# Fitting a minibinder to a RelE/ParE family toxin

The surface this minibinder covers is made mostly of helices and loops, with aromatic and aliphatic side chains lying among charged ones. It belongs to a type II toxin-antitoxin system RelE/ParE family toxin from Eubacteriales.

Target sequence: MKILYTYHDLGGDAIKQFLQTLHPKQQERLLWFITMLLLPRDTIGKPPVKHFQMDRYRRLFELRDKYKTTLSRVIFTYDSKGNVIILEAFIKNHKRKTDAALETALAKLRRIEHDPAQFLLKIDTPDLVKQIV

Starting binder: NKKLAELYEQLADANTAEVLGLVKQIVAEQARDSGKDDKAVNEKKIKELAAPRLEFNKIKDEAKAQGLSN

Predicted starting complex, target first:
Amino acid sequence: MKILYTYHDLGGDAIKQFLQTLHPKQQERLLWFITMLLLPRDTIGKPPVKHFQMDRYRRLFELRDKYKTTLSRVIFTYDSKGNVIILEAFIKNHKRKTDAALETALAKLRRIEHDPAQFLLKIDTPDLVKQIV
Amino acid sequence: NKKLAELYEQLADANTAEVLGLVKQIVAEQARDSGKDDKAVNEKKIKELAAPRLEFNKIKDEAKAQGLSN
Repeated sequence: MKILYTYHDLGGDAIKQFLQTLHPKQQERLLWFITMLLLPRDTIGKPPVKHFQMDRYRRLFELRDKYKTTLSRVIFTYDSKGNVIILEAFIKNHKRKTDAALETALAKLRRIEHDPAQFLLKIDTPDLVKQIV
Repeated sequence: NKKLAELYEQLADANTAEVLGLVKQIVAEQARDSGKDDKAVNEKKIKELAAPRLEFNKIKDEAKAQGLSN
């Protein structure tokens, strides 16, 4: 099983506070989709993920979910071992939100690359599920 | 495959009682889509796909019973 990481700093982390703002059903769906990313890909389907095609964003992926009118997005990347690093999460209510989130995610990724001890946090996925549900 | 996509969305909403039935449908649709229907392979896939979702649901149900979702 792959390892889950998140960006974090003194202001918090990229995912936990975001998940807490969502309807419980959307929390559960996103948590399940994150779990699917960590499992061997040959045993389950693919979660709803977009891979950005622009060269600037080629390392970035987006988990996507819709619940009623709420469009949830989680920007992430893979490390060299295929582990998952969550960089940014947001509600998409306008196209500009995605563009801003991609730039923020790149800045966070650069911080992680320069100082992983400060900005990279390992998440125990069972604990995340317990904290949010 | 639109049918598979629909089944995976249903699995993402499935309670514990629904998991096995949905997984059996997913594996059957994969076998039909590939044109290969090997009973032993399908039974292995059912167990491998069901186990992670059942474990996910177990963690959720235990957290709710203990009040951790408050």

All structures and outcomes here come from computation, not experiment. Each variant is made from the best design so far and compared with it. Residues belong to the binder unless marked as the target's.

## The charged edges

Is the Leu68Lys variant a stronger binder than the starting design? Prediction: no, equivalent. Either side chain, on helix 3, only grazes target Lys130 and Val133, which may explain the indifference to charge. Leu68 stays.

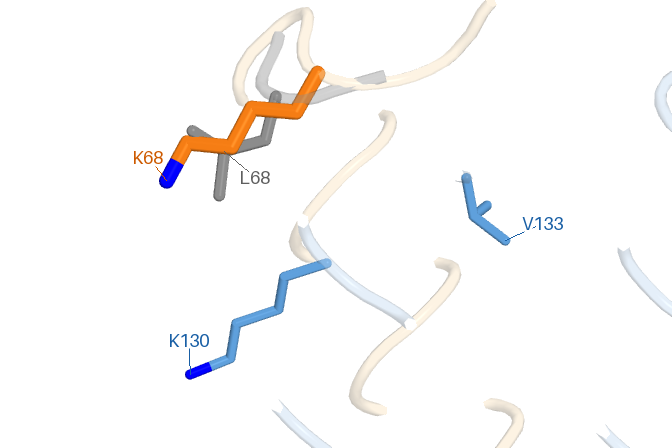
Leu68Lys beside target Lys130 and Val133, with the old side chain gray, the new one orange and target residues blue. Throughout, dashed lines are the polar contacts of just the one model drawn; only those that persist from model to model count as bonds in the text.

Is Glu9Asp stronger or weaker than the best design so far? Prediction: stronger. On helix 1, Glu9 hardly meets target Arg29, whereas Asp9 forms a salt bridge with it. The shorter side chain seems to place the same charge better, and it is carried forward.

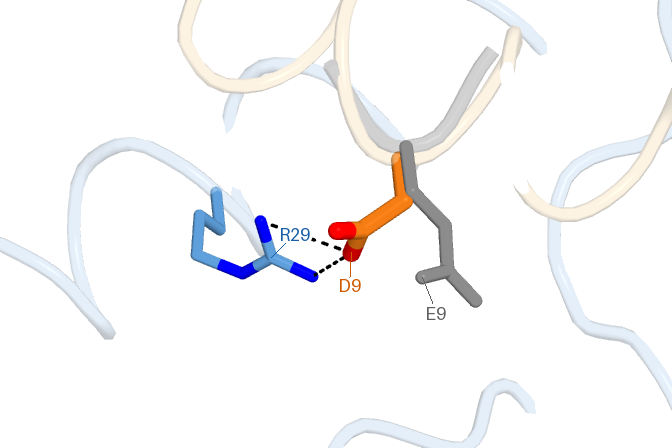
Glu9Asp beside target Arg29.

True or false: Lys45Arg and the best design so far bind about equally? Prediction: true. Lys45, on helix 3, brushes target Asp42. Arginine hydrogen-bonds to that residue's backbone and rests against target Ile44, but the extra contacts bring no clear benefit, so Lys45 stays.

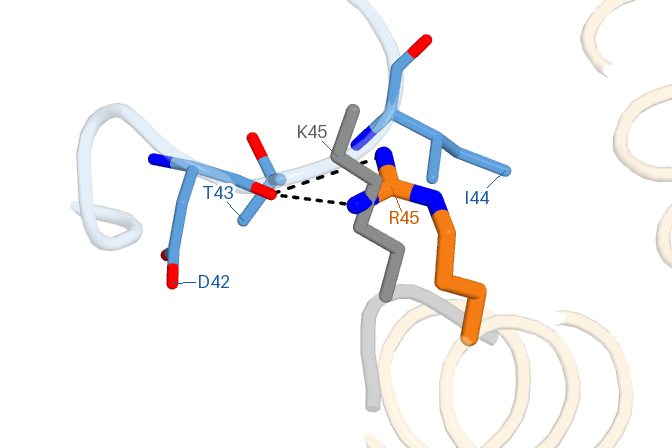
Lys45Arg with target Asp42, Thr43 and Ile44.

## Helix 3 and the surface around target Trp32

Is the variant with Glu48Arg, Phe56Val and Lys64Gly worse at binding? Prediction: yes, far worse. Beforehand, Glu48 touches target Thr43, Phe56 covers target Leu31, Trp32 and Val129, and Lys64 pairs with target Glu28. The variant cannot be placed reliably. Lost hydrophobic bulk, a reversed charge and a helix-loosening glycine could each contribute.

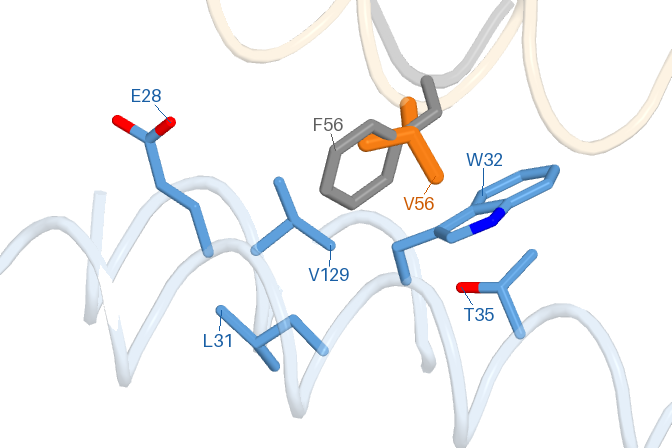
Phe56Val laid onto the earlier pose, with target Leu31, Trp32 and Val129.

Would Arg53Met tighten or loosen the grip? Prediction: loosen it greatly. Both side chains lie against target Trp32. Elsewhere, Leu49 loses target Ile44 while Tyr8 gains target Pro47. Aromatic rings attract cations, so the missing positive charge is a plausible cause.

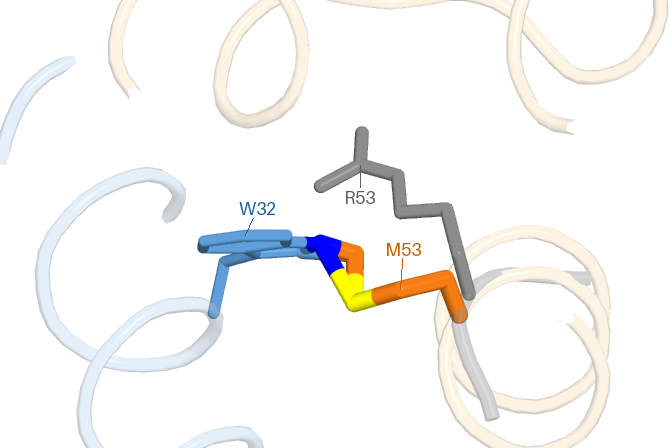
Arg53Met beside target Trp32.

Does Lys64Leu improve binding? Prediction: no, it is on a par. Leucine keeps the contact with target Val133 and gives up the salt bridge to target Glu28, suggesting that this bridge is dispensable. Lys64 stays.

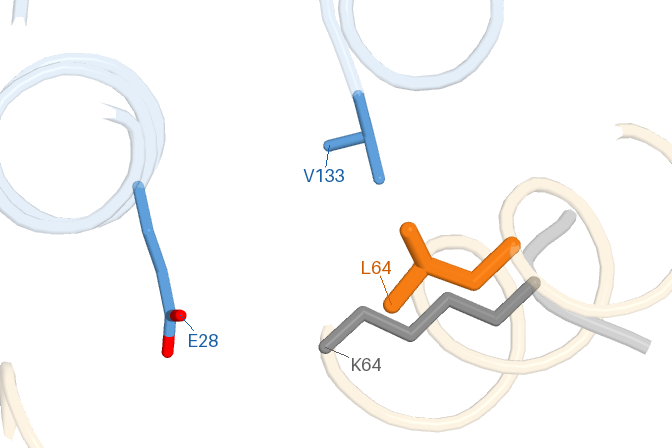
Lys64Leu with target Glu28 and Val133.

Do Lys44Gln, Arg53Glu and Leu68Phe make a stronger binder? Prediction: no, a far weaker one. Lys44 has no lasting target contact and Leu68 only a marginal one, while Arg53 lies on target Trp32. That makes the charge reversal a suspect, but the substitutions come together and yield no trustworthy pose.

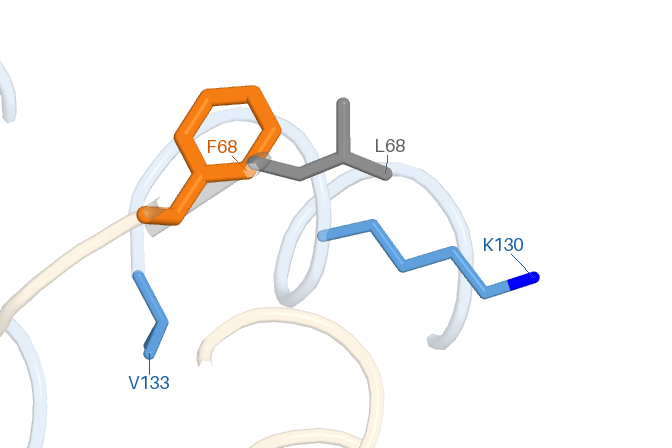
Leu68Phe laid onto the earlier pose, near target Lys130 and Val133.

Is the variant with Asp13Trp, Ile26Met and Arg53Phe stronger or weaker? Prediction: much weaker. It removes the Asp13 carboxylate that pairs with target Lys25 and Arg29, along with the cation beside target Trp32. Ile26, on helix 2, has no stable target contact. The new binding arrangement is uncertain, and no single substitution can be blamed.

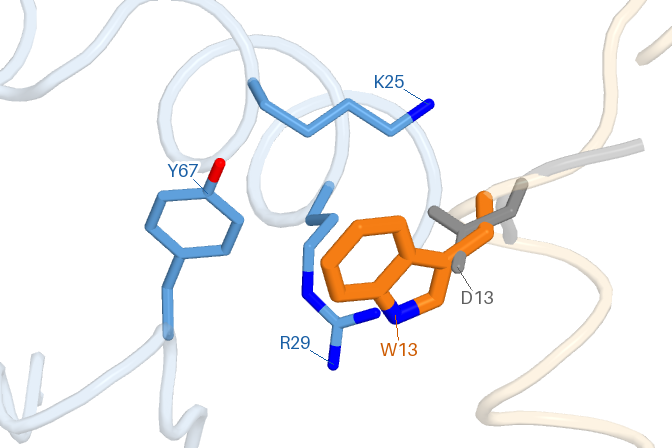
Asp13Trp with target Lys25, Arg29 and Tyr67.

True or false: Arg53Lys leaves binding about the same? Prediction: false, the variant binds better. Lysine keeps the contact with target Trp32, and Asp13 gains packing against target Arg29. Alongside the methionine, glutamate and phenylalanine variants, this suggests that position 53 prefers a cation, though the contacts do not clearly explain lysine's advantage over arginine. Lys53 is kept.

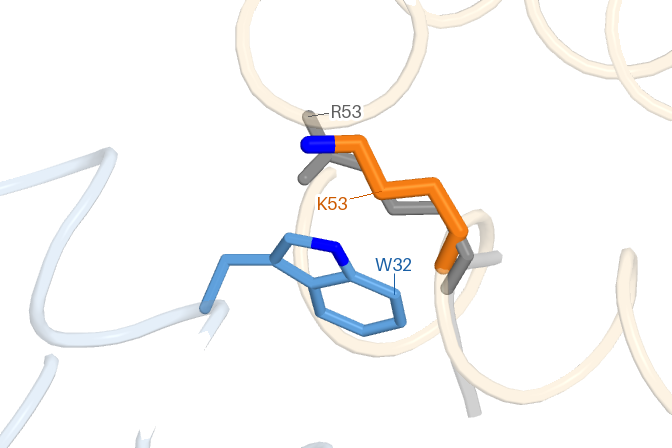
Arg53Lys beside target Trp32.

Is the variant with Pro52Leu, Ile59Thr and Leu68Lys worse at binding? Prediction: no, it's better. Pro52 touches target Trp32 and Leu39, and leucine adds target Met1 and Thr35. Thr59 keeps isoleucine's partners, target Pro126, Val129 and Lys130, while Lys68 makes no lasting contact. Leu49 also gains target Trp32, and Ala63 gains target Val133.

Leucine offers more hydrophobic surface than proline and suits a helix better, so it may drive the gain, but it is not tested alone. All three substitutions carry forward.

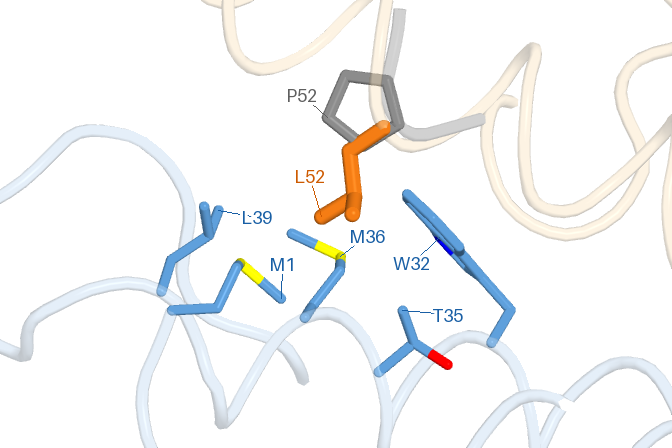
Pro52Leu with target Met1, Trp32, Thr35 and Leu39.

Would Val27Glu, Leu49His and Ala63Gly tighten or loosen the grip? Prediction: loosen it sharply. Leu49 sits among target Trp32, Met36 and Ile44, an oily setting that probably suits histidine poorly. Glycine removes the methyl group touching target Lys130 and Val133, and replacing Val27, away from the interface, might disturb the fold. With no dependable pose, these remain possibilities.

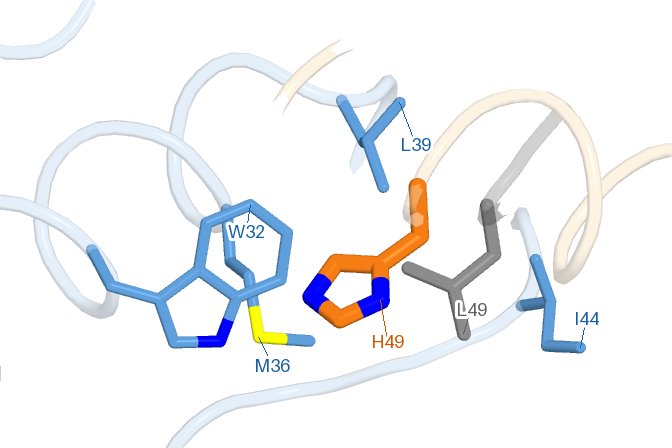
Leu49His laid onto the earlier pose, among target Trp32, Met36, Leu39 and Ile44.

## Helix 1 and its neighbors

Do Tyr8Ala, Ala12Leu and Gln30Val improve binding? Prediction: no, it declines steeply. Tyr8 rests on target Met36 and hydrogen-bonds to the backbone of target Lys46, whereas alanine only skims target Gly45. Leu12 adds target Trp32 to existing contacts with target Arg29 and Phe33, and Val30 loses glutamine's faint touch on target Ile44 and Gly45. Losing the ring may matter, but its effect is not isolated.

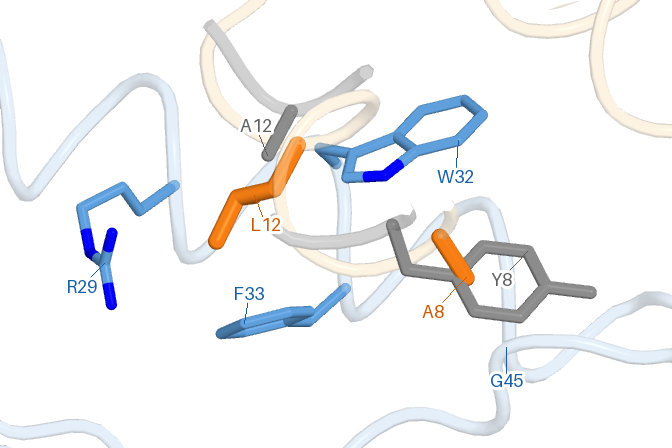
Tyr8Ala and Ala12Leu with target Arg29, Trp32, Phe33 and Gly45, the old binder laid onto the new pose.

Is the variant with Tyr8Thr, Asp13Tyr and Lys45Ile a stronger binder? Prediction: no, far weaker. Thr8 still reaches target Met36 but lacks the backbone hydrogen bond. Tyr13 trades salt bridges with target Lys25 and Arg29 for packing and a hydrogen bond to that lysine's backbone. Ile45 keeps the contact with target Ile44, while Lys64 loses its bridge to target Glu28. Poorer charge pairing and a smaller residue 8 may both contribute.

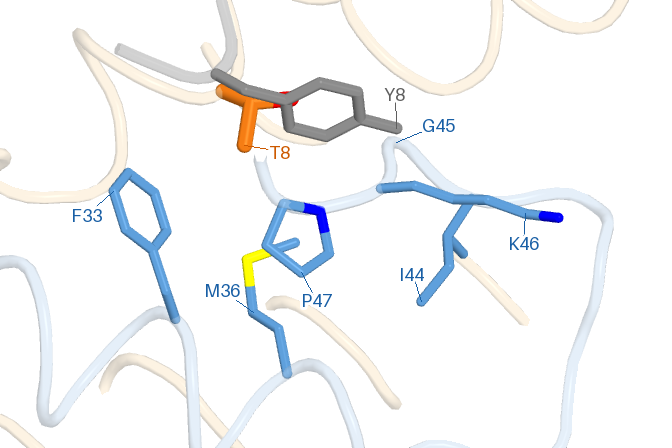
Tyr8Thr with target Met36, Ile44, Lys46 and Pro47.

Do Asp9Tyr, Leu11Tyr and Phe56Asn make binding stronger or weaker? Prediction: much weaker. The substitutions remove the acid paired with target Arg29, enlarge a residue touching target Trp32, and replace the ring on target Leu31, Trp32 and Val129 with a polar amide. Any could hurt, and the modelled complex is too uncertain to show new contacts.

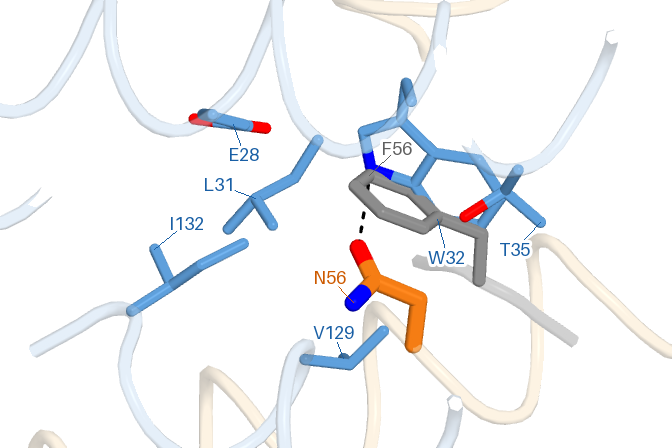
Phe56Asn with target Leu31, Trp32, Thr35 and Val129.

True or false: Ile26Trp binds about as well as the best design so far? Prediction: false, it binds far worse. Neither side chain holds a target contact, yet Ala12 loses target Arg29 and Ala63 loses target Val133. Direct contacts do not explain this result. Perhaps the bulky ring shifts the binder's helices.

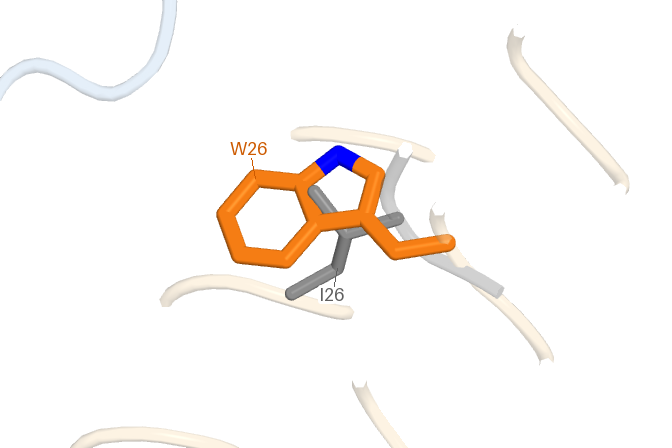
Ile26Trp, the old binder laid onto the new pose, with no target residue close enough to draw.

## The target's loop and hydrophobic patch

Is the variant with Tyr8Trp, Lys44Arg and Thr59Ile worse at binding? Prediction: no, it's better. Trp8 gives up tyrosine's backbone hydrogen bond but spreads across target Met36, Ile44, Pro47 and Pro48. Where Lys44 has no steady partner, Arg44 forms a salt bridge with target Asp42 and a hydrogen bond with target Thr43. Ile59 keeps threonine's partners. Elsewhere, Leu4 gains target Pro47, Leu11 loses target Trp32, and Leu52 loses target Met1.

Aromatic rings pack well against prolines, so both the larger ring and the new charge pair are plausible contributors. All three substitutions are kept.

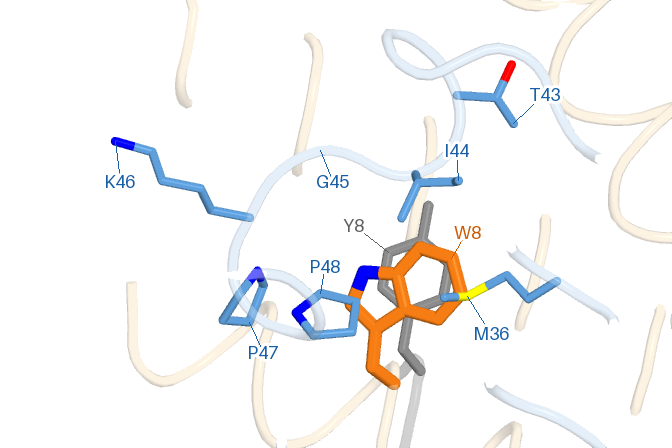
Tyr8Trp with target Met36, Ile44, Pro47 and Pro48.

Would Phe56Ser tighten or loosen the grip? Prediction: loosen it greatly. Phenylalanine spans target Leu31, Trp32, Thr35 and Val129, and serine reaches only the tryptophan. Leu49, Ile59 and Lys60 also lose contacts. As the only substitution, it suggests that this patch needs a large hydrophobic side chain, consistent with the valine and asparagine variants.

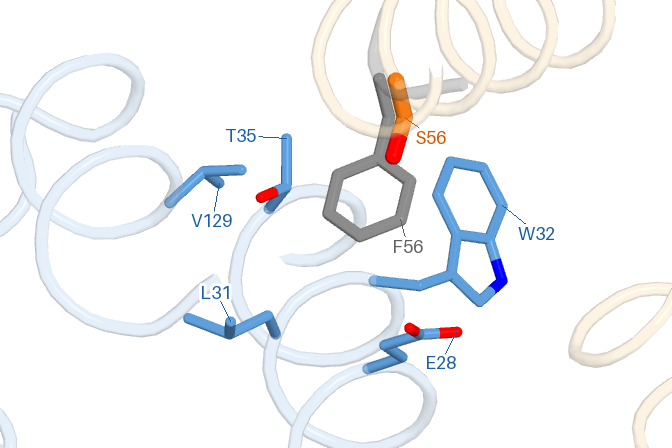
Phe56Ser with target Leu31, Trp32, Thr35 and Val129.

## The whole interface

The best design overall carries Tyr8Trp, Glu9Asp, Lys44Arg, Pro52Leu, Arg53Lys and Leu68Lys. It is predicted to bind far better than the start, with a confidently modelled interface.

Final binder: NKKLAELWDQLADANTAEVLGLVKQIVAEQARDSGKDDKAVNERKIKELAALKLEFNKIKDEAKAQGKSN

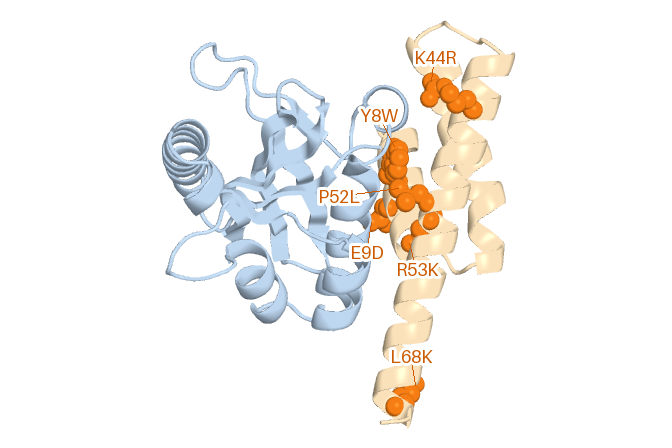
The final complex, with the target pale blue, the binder pale orange and side chains that differ from the start as orange spheres.

The predictions favor a hydrophobic face on helix 3 around target Trp32, built from Leu49, Leu52 and, most clearly, Phe56, with lysine alongside at 53. On helix 1, they favor aspartates at 9 and 13 facing the target's Arg29 and Lys25 patch, and a large aromatic at 8 against the target's loop prolines. Arginine at 44 complements target Asp42. Support for positions 8, 13, 44, 49 and 52 comes only from combined substitutions.

Positions 45, 64 and 68 tolerate the single substitutions tried. The predictions argue against a small or polar residue at 56, losing the positive charge at 53, and tryptophan at 26, even though that position lies outside the interface.